Designing a minibinder against a ketosteroid isomerase-like protein

The target is a bacterial ketosteroid isomerase-like protein, and the binder is a 70-residue minibinder that meets it with two helices. Every structure and outcome here is computed, not measured.

Target sequence: MNKQVVFYFAGAINSHDVDRICSMMTEEHTFVDAHGNRVEGRDKMKAGWNAYFQLFPDYHIELTDIFENNGTVAAFGFAGGTYKGYKTPNNQNYWRLPAAWKAIVEDGKIKLWQVYADTKVVFEVMGKNG

Starting design: NSSSSEEVEEIAERAARRLFFRLLILIMNRAADSDDDEDSDRIIKEGVDLIHRLIHDDYRAAREEAREEQ

Predicted complex (target, then binder):
């Protein structure tokens, strides 16, 4: 059940449908990025996903393994995207990295979405090719 | 040579990361406070444009600063 919620949430992310992504969040949703920065609130994450998909128009995640224990789900896989800079886009801006996610599912919705990854390649791409 | 180049890239990466998250949080807060979807969309678009320019410029400045320290 909870693994399925996370699987569908990943599908919403990969469709870039921000309204669908937000409909799967609790109102007090918490996002934690790979650097420990916290964003609290579904409305803030609506803005965050909209901004993120403009930065990386082809952002996608691949879940290769998924495990659950009660309301906690651990997912493992990859994330990737192509940085669309202010200048003319360039496919050398593609990045892909291994990633893991912790999710807390509450009443069929995502309460927590926490990312674990080394994001070095993303910022190297943004800095070199922006 | 590669060790020196790696240090420059690491400094620049840290600077870009700090700026990116500060700007993204600002965008999220301002867009979430907006009463109007059109205003929210404008805030996000303008903020993303700013991220592109400032991250690139900040990354370049950090590289030059690190180079001067060597």

The site on the target includes a helix running through Lys44, Ala47 and Leu55, another bearing Phe123 and Met126, the Asp33 to Val39 stretch, and a loop around Tyr83. In each trial, substitutions are made in the best binder to date, the incumbent, and judged against it.

Q: Binder Lys45, on helix 2, grazes target Gln54. Does K45Y increase predicted binding, decrease it, or leave it unchanged?

A: Predicted binding decreases. The model can no longer place the binder reliably, and so faint an original contact does not explain why.

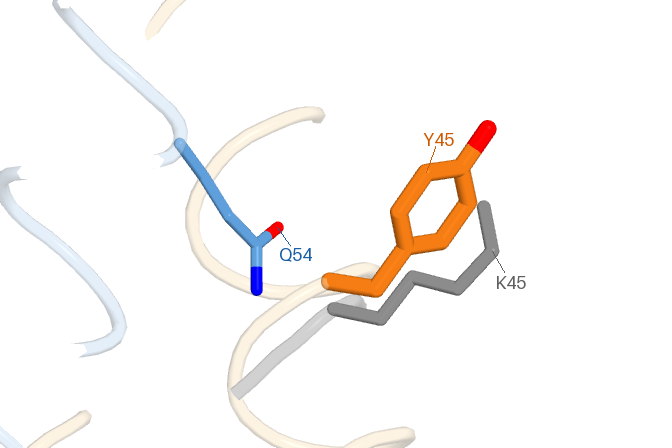
K45Y beside target Gln54, with the old side chain gray, the new one orange and target residues blue. Only one of the repeated predictions is pictured each time, with dashes for its possible hydrogen bonds; the discussion ignores those that don't recur across predictions.

Q: Binder Phe21, on helix 1, rests against target Asp33, His35, Asn37 and Phe123, while binder Ile51, on helix 2, brushes target Leu55. Is F21L/I51W a predicted upgrade?

A: No, a large downgrade, with no dependable binding arrangement. Leucine may cover too little surface, or tryptophan may crowd the interface; the pair cannot tell us which.

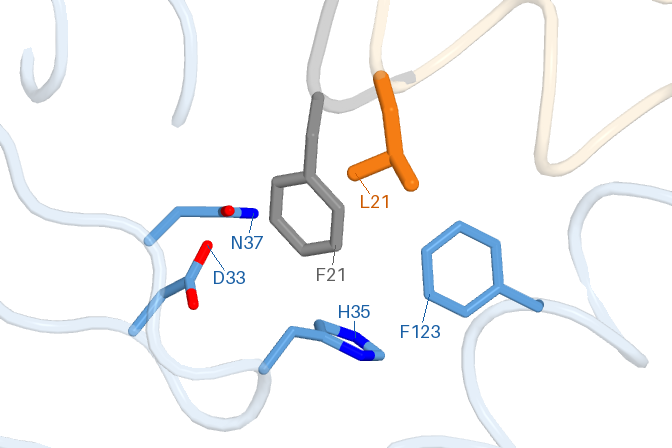
F21L with target Asp33, His35, Asn37 and Phe123.

Q: Binder Val48, on helix 2, nestles against target Ala51, Gln54 and Leu55. Your verdict on V48F: tighter, looser or the same predicted binding?

A: Much looser, and the modelled placement becomes uncertain. A phenyl ring is probably too bulky where the helices approach closely.

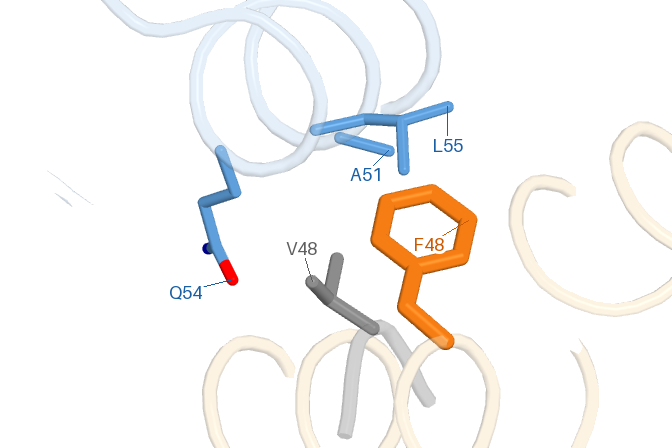
V48F with target Ala51, Gln54 and Leu55.

Q: Binder Ile44, on helix 2, lies against target Ala47, Asn50 and Ala51. How would you classify the effect of I44T on predicted binding?

A: It decreases, and no clear docking emerges. Threonine's hydroxyl is probably a poor match for the alanines' methyl groups.

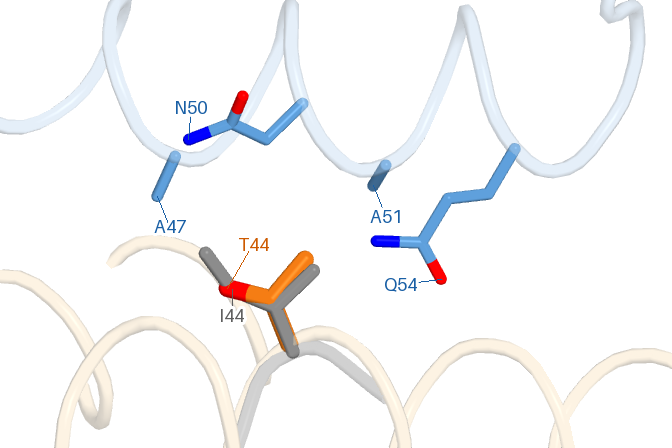
I44T with target Ala47, Asn50, Ala51 and Gln54.

Q: Binder Tyr59, late in helix 2, covers target Gly127. Is Y59S an upgrade?

A: No, a predicted downgrade. Serine hardly reaches Gly127, and binder Met28 loses contact with target Lys44. Glycine leaves backbone exposed, which a broad ring likely covers better.

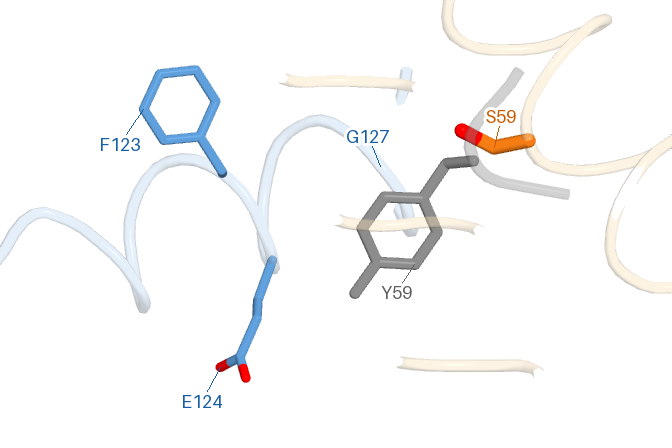
Y59S with target Phe123, Glu124 and Gly127.

Q: On binder helix 2, Ile55 touches target Met126, and Arg63 has no lasting partner. Is I55H/R63E modelled as tighter, looser or the same?

A: Looser, without a trustworthy placement. Polar histidine may suit the greasy methionine poorly, but the charge reversal could also contribute.

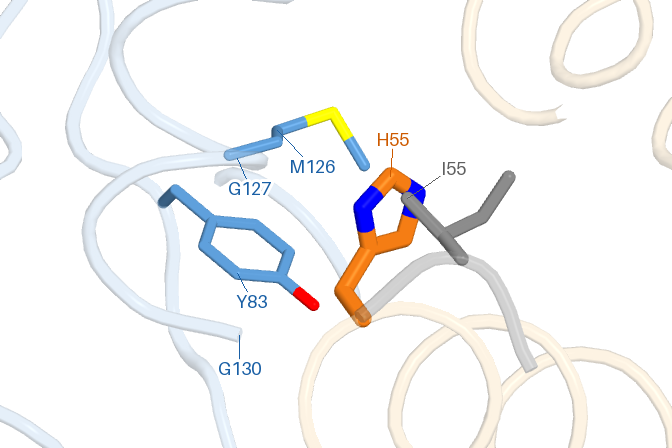
I55H with target Tyr83, Met126, Gly127 and Gly130.

Q: Again binder Tyr59 covers target Gly127, and binder Arg63 is unpartnered. Does Y59F/R63E raise, lower or preserve predicted binding?

A: It lowers it. Phenylalanine only skims Gly127, and Glu63 finds no regular partner. Binder Glu13 and Met28 slip from target Lys120 and Lys44, respectively. Either the missing hydroxyl or the reversed charge could be responsible.

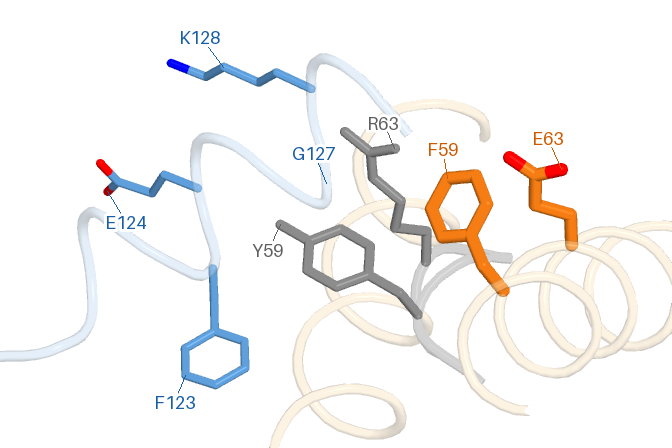
Y59F/R63E with target Phe123, Glu124, Gly127 and Lys128.

Q: Binder Met28, on helix 1, fits among target Val39, Lys44, Ala47 and Gly48. Is M28L an upgrade?

A: No, a steep predicted downgrade that leaves the docking unresolved. Both residues are hydrophobic, so shape is the likely issue: slender, flexible methionine can go where branched leucine cannot.

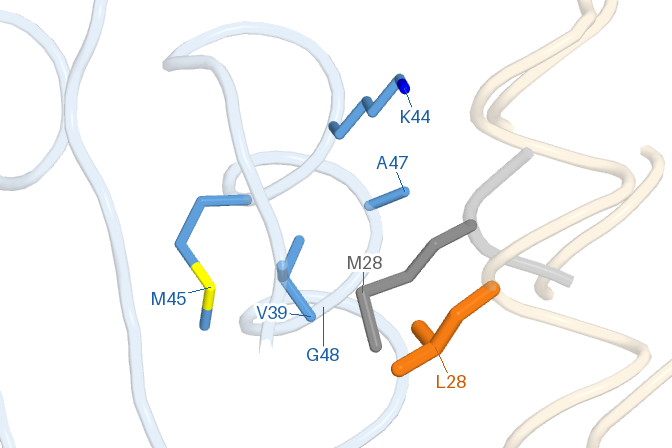
M28L with target Val39, Lys44, Met45, Ala47 and Gly48.

Q: Binder Phe20, on helix 1, presses against target Leu55, Phe123 and Met126. What is the verdict on F20Q?

A: Much looser in the prediction, with no convincing placement. This patch is hydrophobic, and burying an amide there presumably costs hydration while replacing little of the ring's contact.

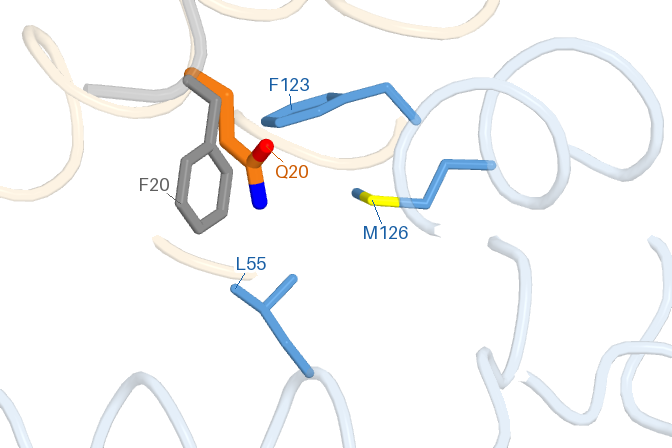
F20Q with target Leu55, Phe123 and Met126.

Q: Binder His52, on helix 2, hydrogen-bonds to target Tyr83 and the Lys84 backbone, and leans on Tyr83, Gly85 and Tyr86. Classify the effect of H52L on predicted binding.

A: It increases, and this design becomes the incumbent. Leucine gives up those hydrogen bonds but contacts target Leu55 and the loop from Tyr83 to Tyr86. Binder His56 now touches target Tyr86, and binder Tyr59 reaches target Met126 and hydrogen-bonds to the Phe123 backbone, although binder Glu13 leaves target Lys120. Nonpolar contact seems worth more here than histidine's bonds.

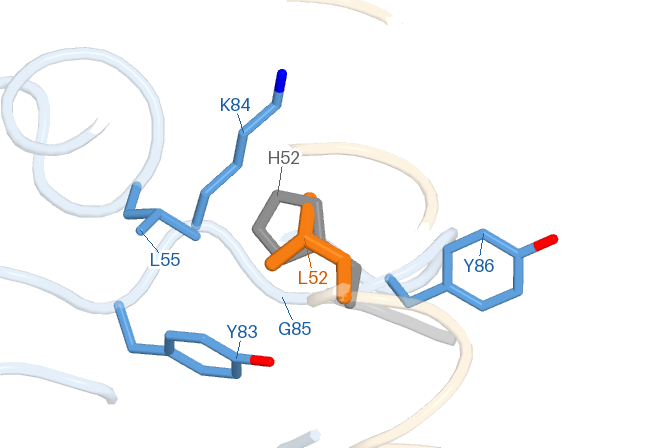
H52L with target Leu55, Tyr83, Lys84, Gly85 and Tyr86.

Q: Binder Ile44 still meets target Ala47, Asn50 and Ala51. Is I44V an upgrade?

A: Yes, a predicted upgrade, and it joins H52L in the incumbent. Valine keeps the same partners, while binder His56 loses a hydrogen bond to the target's Gly130 backbone, so the contacts do not explain the gain. Since similarly sized threonine fared worse, the position probably prefers a compact, nonpolar group.

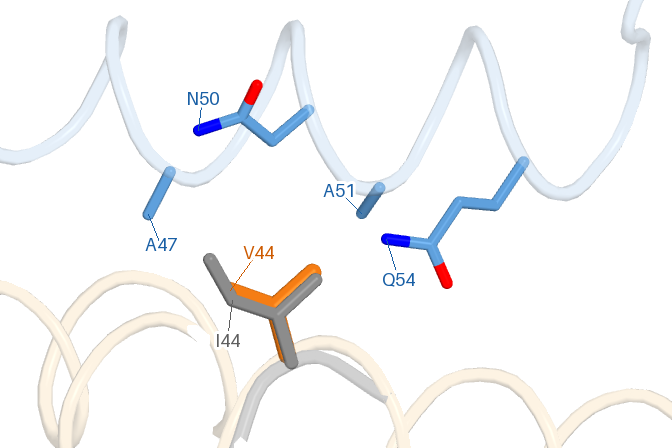
I44V with target Ala47, Asn50, Ala51 and Gln54.

Q: Binder Ile55 touches target Met126, and binder Arg63 now hydrogen-bonds to the target's Gly127 backbone. Is I55F/R63E expected to bind more tightly, more loosely or the same?

A: Far more loosely. Phenylalanine leaves Met126 and merely grazes target Tyr83, and Glu63 has no steady partner. Binder Glu13 and Tyr59 lose their contact and backbone hydrogen bond, respectively, with target Phe123, and binder Phe20 parts from target Phe56. An oversized ring, the loss of arginine, or both may be at fault.

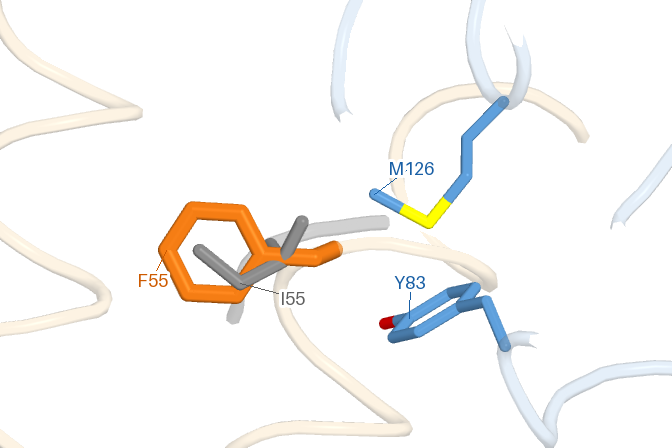
I55F with target Tyr83 and Met126.

Q: Binder Leu52 contacts target Leu55, Tyr83 and Gly85. Binder Tyr59 covers target Met126 and Gly127 and bonds to the Phe123 backbone. How does L52F/Y59G affect predicted binding?

A: It decreases sharply, and the model settles on no reliable arrangement. Phenylalanine may overfill the space by the loop, while glycine removes a ring and tends to destabilize helices. Their effects cannot be separated.

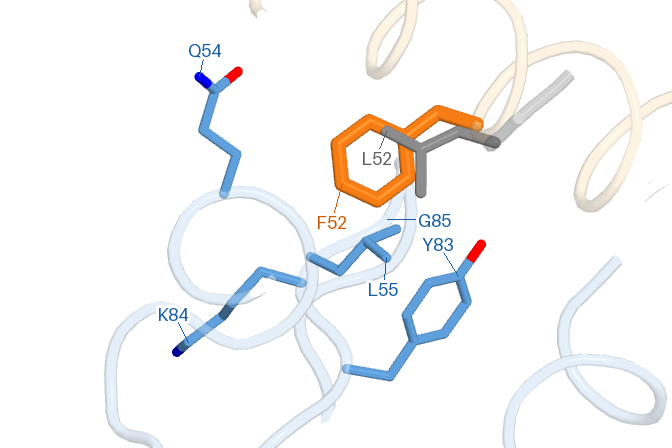
L52F with target Gln54, Leu55, Tyr83, Lys84 and Gly85.

Q: On binder helix 1, Glu13 touches target Phe123 and Lys120, forming a salt bridge with the latter, while Phe21 meets target Asp33, His35 and Phe123. Is E13R/F21W an upgrade?

A: Yes, a predicted upgrade, and both substitutions enter the incumbent. Arginine stays against Lys120 and Phe123 and, despite the like charge of Lys120, forms a salt bridge with target Glu124. Tryptophan shifts onto target Asn37 and Val39. Binder Arg17 gains a hydrogen bond to target His35, though binder Tyr59 loses its links to target Phe123 and Met126, and binder Phe20 leaves target Phe56. The new bridge or the broader ring may help, but neither is tested alone.

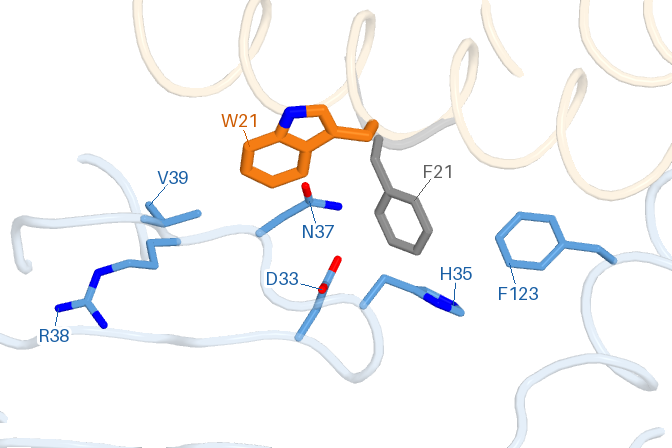
F21W with target Asp33, His35, Asn37, Arg38, Val39 and Phe123.

Q: Binder Ile55 remains against target Met126. Your verdict on I55V: tighter, looser or the same?

A: About the same in the prediction, so the incumbent stays. Valine also reaches Met126, suggesting that isoleucine's extra carbon adds little.

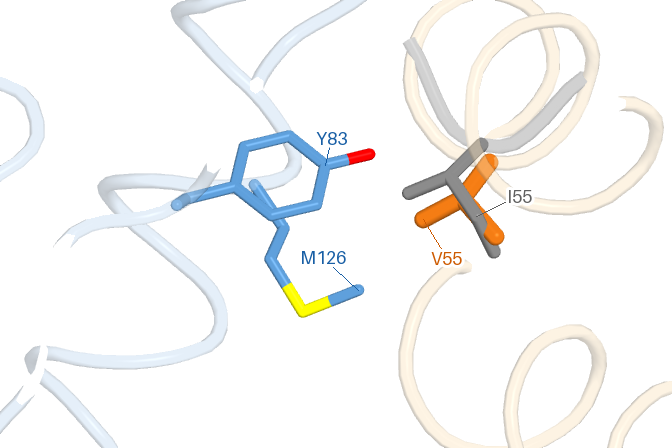
I55V with target Tyr83 and Met126.

Q: Binder Ser40, early in helix 2, has no consistent target contact. Classify the effect of S40H on predicted binding.

A: It is essentially unchanged, and the incumbent stands. Histidine reaches target Lys46 and Ala47, but these contacts, probably peripheral, bring no clear benefit.

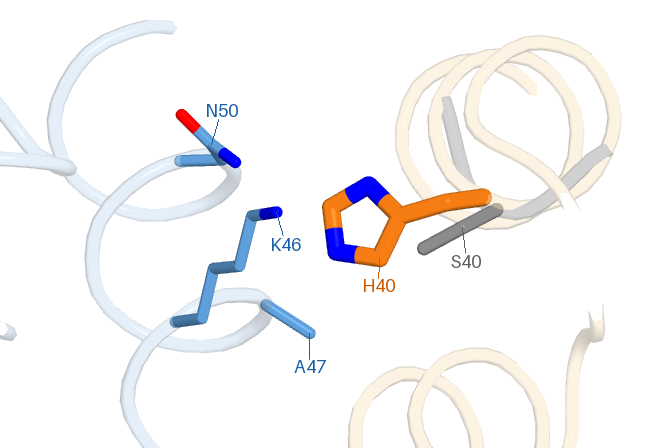
S40H with target Lys46, Ala47 and Asn50.

The best design overall carries E13R/F21W/I44V/H52L. Its predicted binding is far better than the starting design's, and its interface is modelled with confidence.

Final design: NSSSSEEVEEIARRAARRLFWRLLILIMNRAADSDDDEDSDRIVKEGVDLILRLIHDDYRAAREEAREEQ

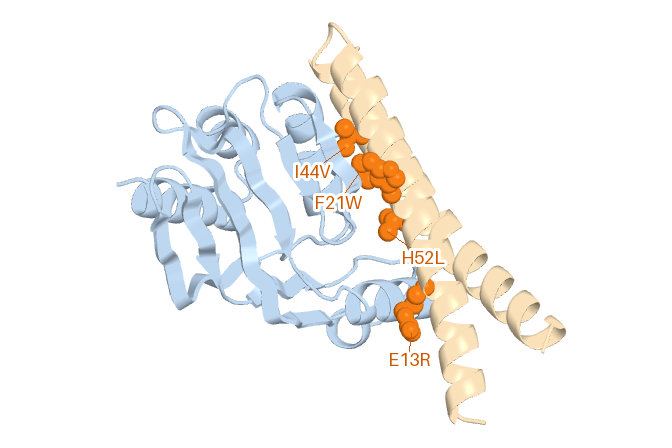
The whole final complex, with the target pale blue, the binder pale orange and side chains that differ from the start as orange spheres.

What does this target want? On binder helix 1, the predictions favor a hydrophobic ring at position 20 against target Leu55, Phe123 and Met126, and flexible methionine at 28 beside target Val39 and Gly48. They also favor, as a pair, Arg13 reaching target Glu124 and Trp21 lying over target Asn37 and Val39.

On binder helix 2, they favor modest aliphatic side chains: valine at 44 and 48 against the target's Ala47 to Leu55 stretch, leucine at 52 against its Tyr83 loop, and isoleucine or valine at 55 against its Met126. Binder Tyr59 is worth keeping over target Gly127.

The predictions argue against polar replacements at binder positions 20 and 44, leucine at 28, tyrosine at 45, a bulky ring at 48 and a tiny side chain at 59. Rings at 51 and 55, phenylalanine at 52 and glutamate at 63 are also suspect, though each appears only alongside another substitution.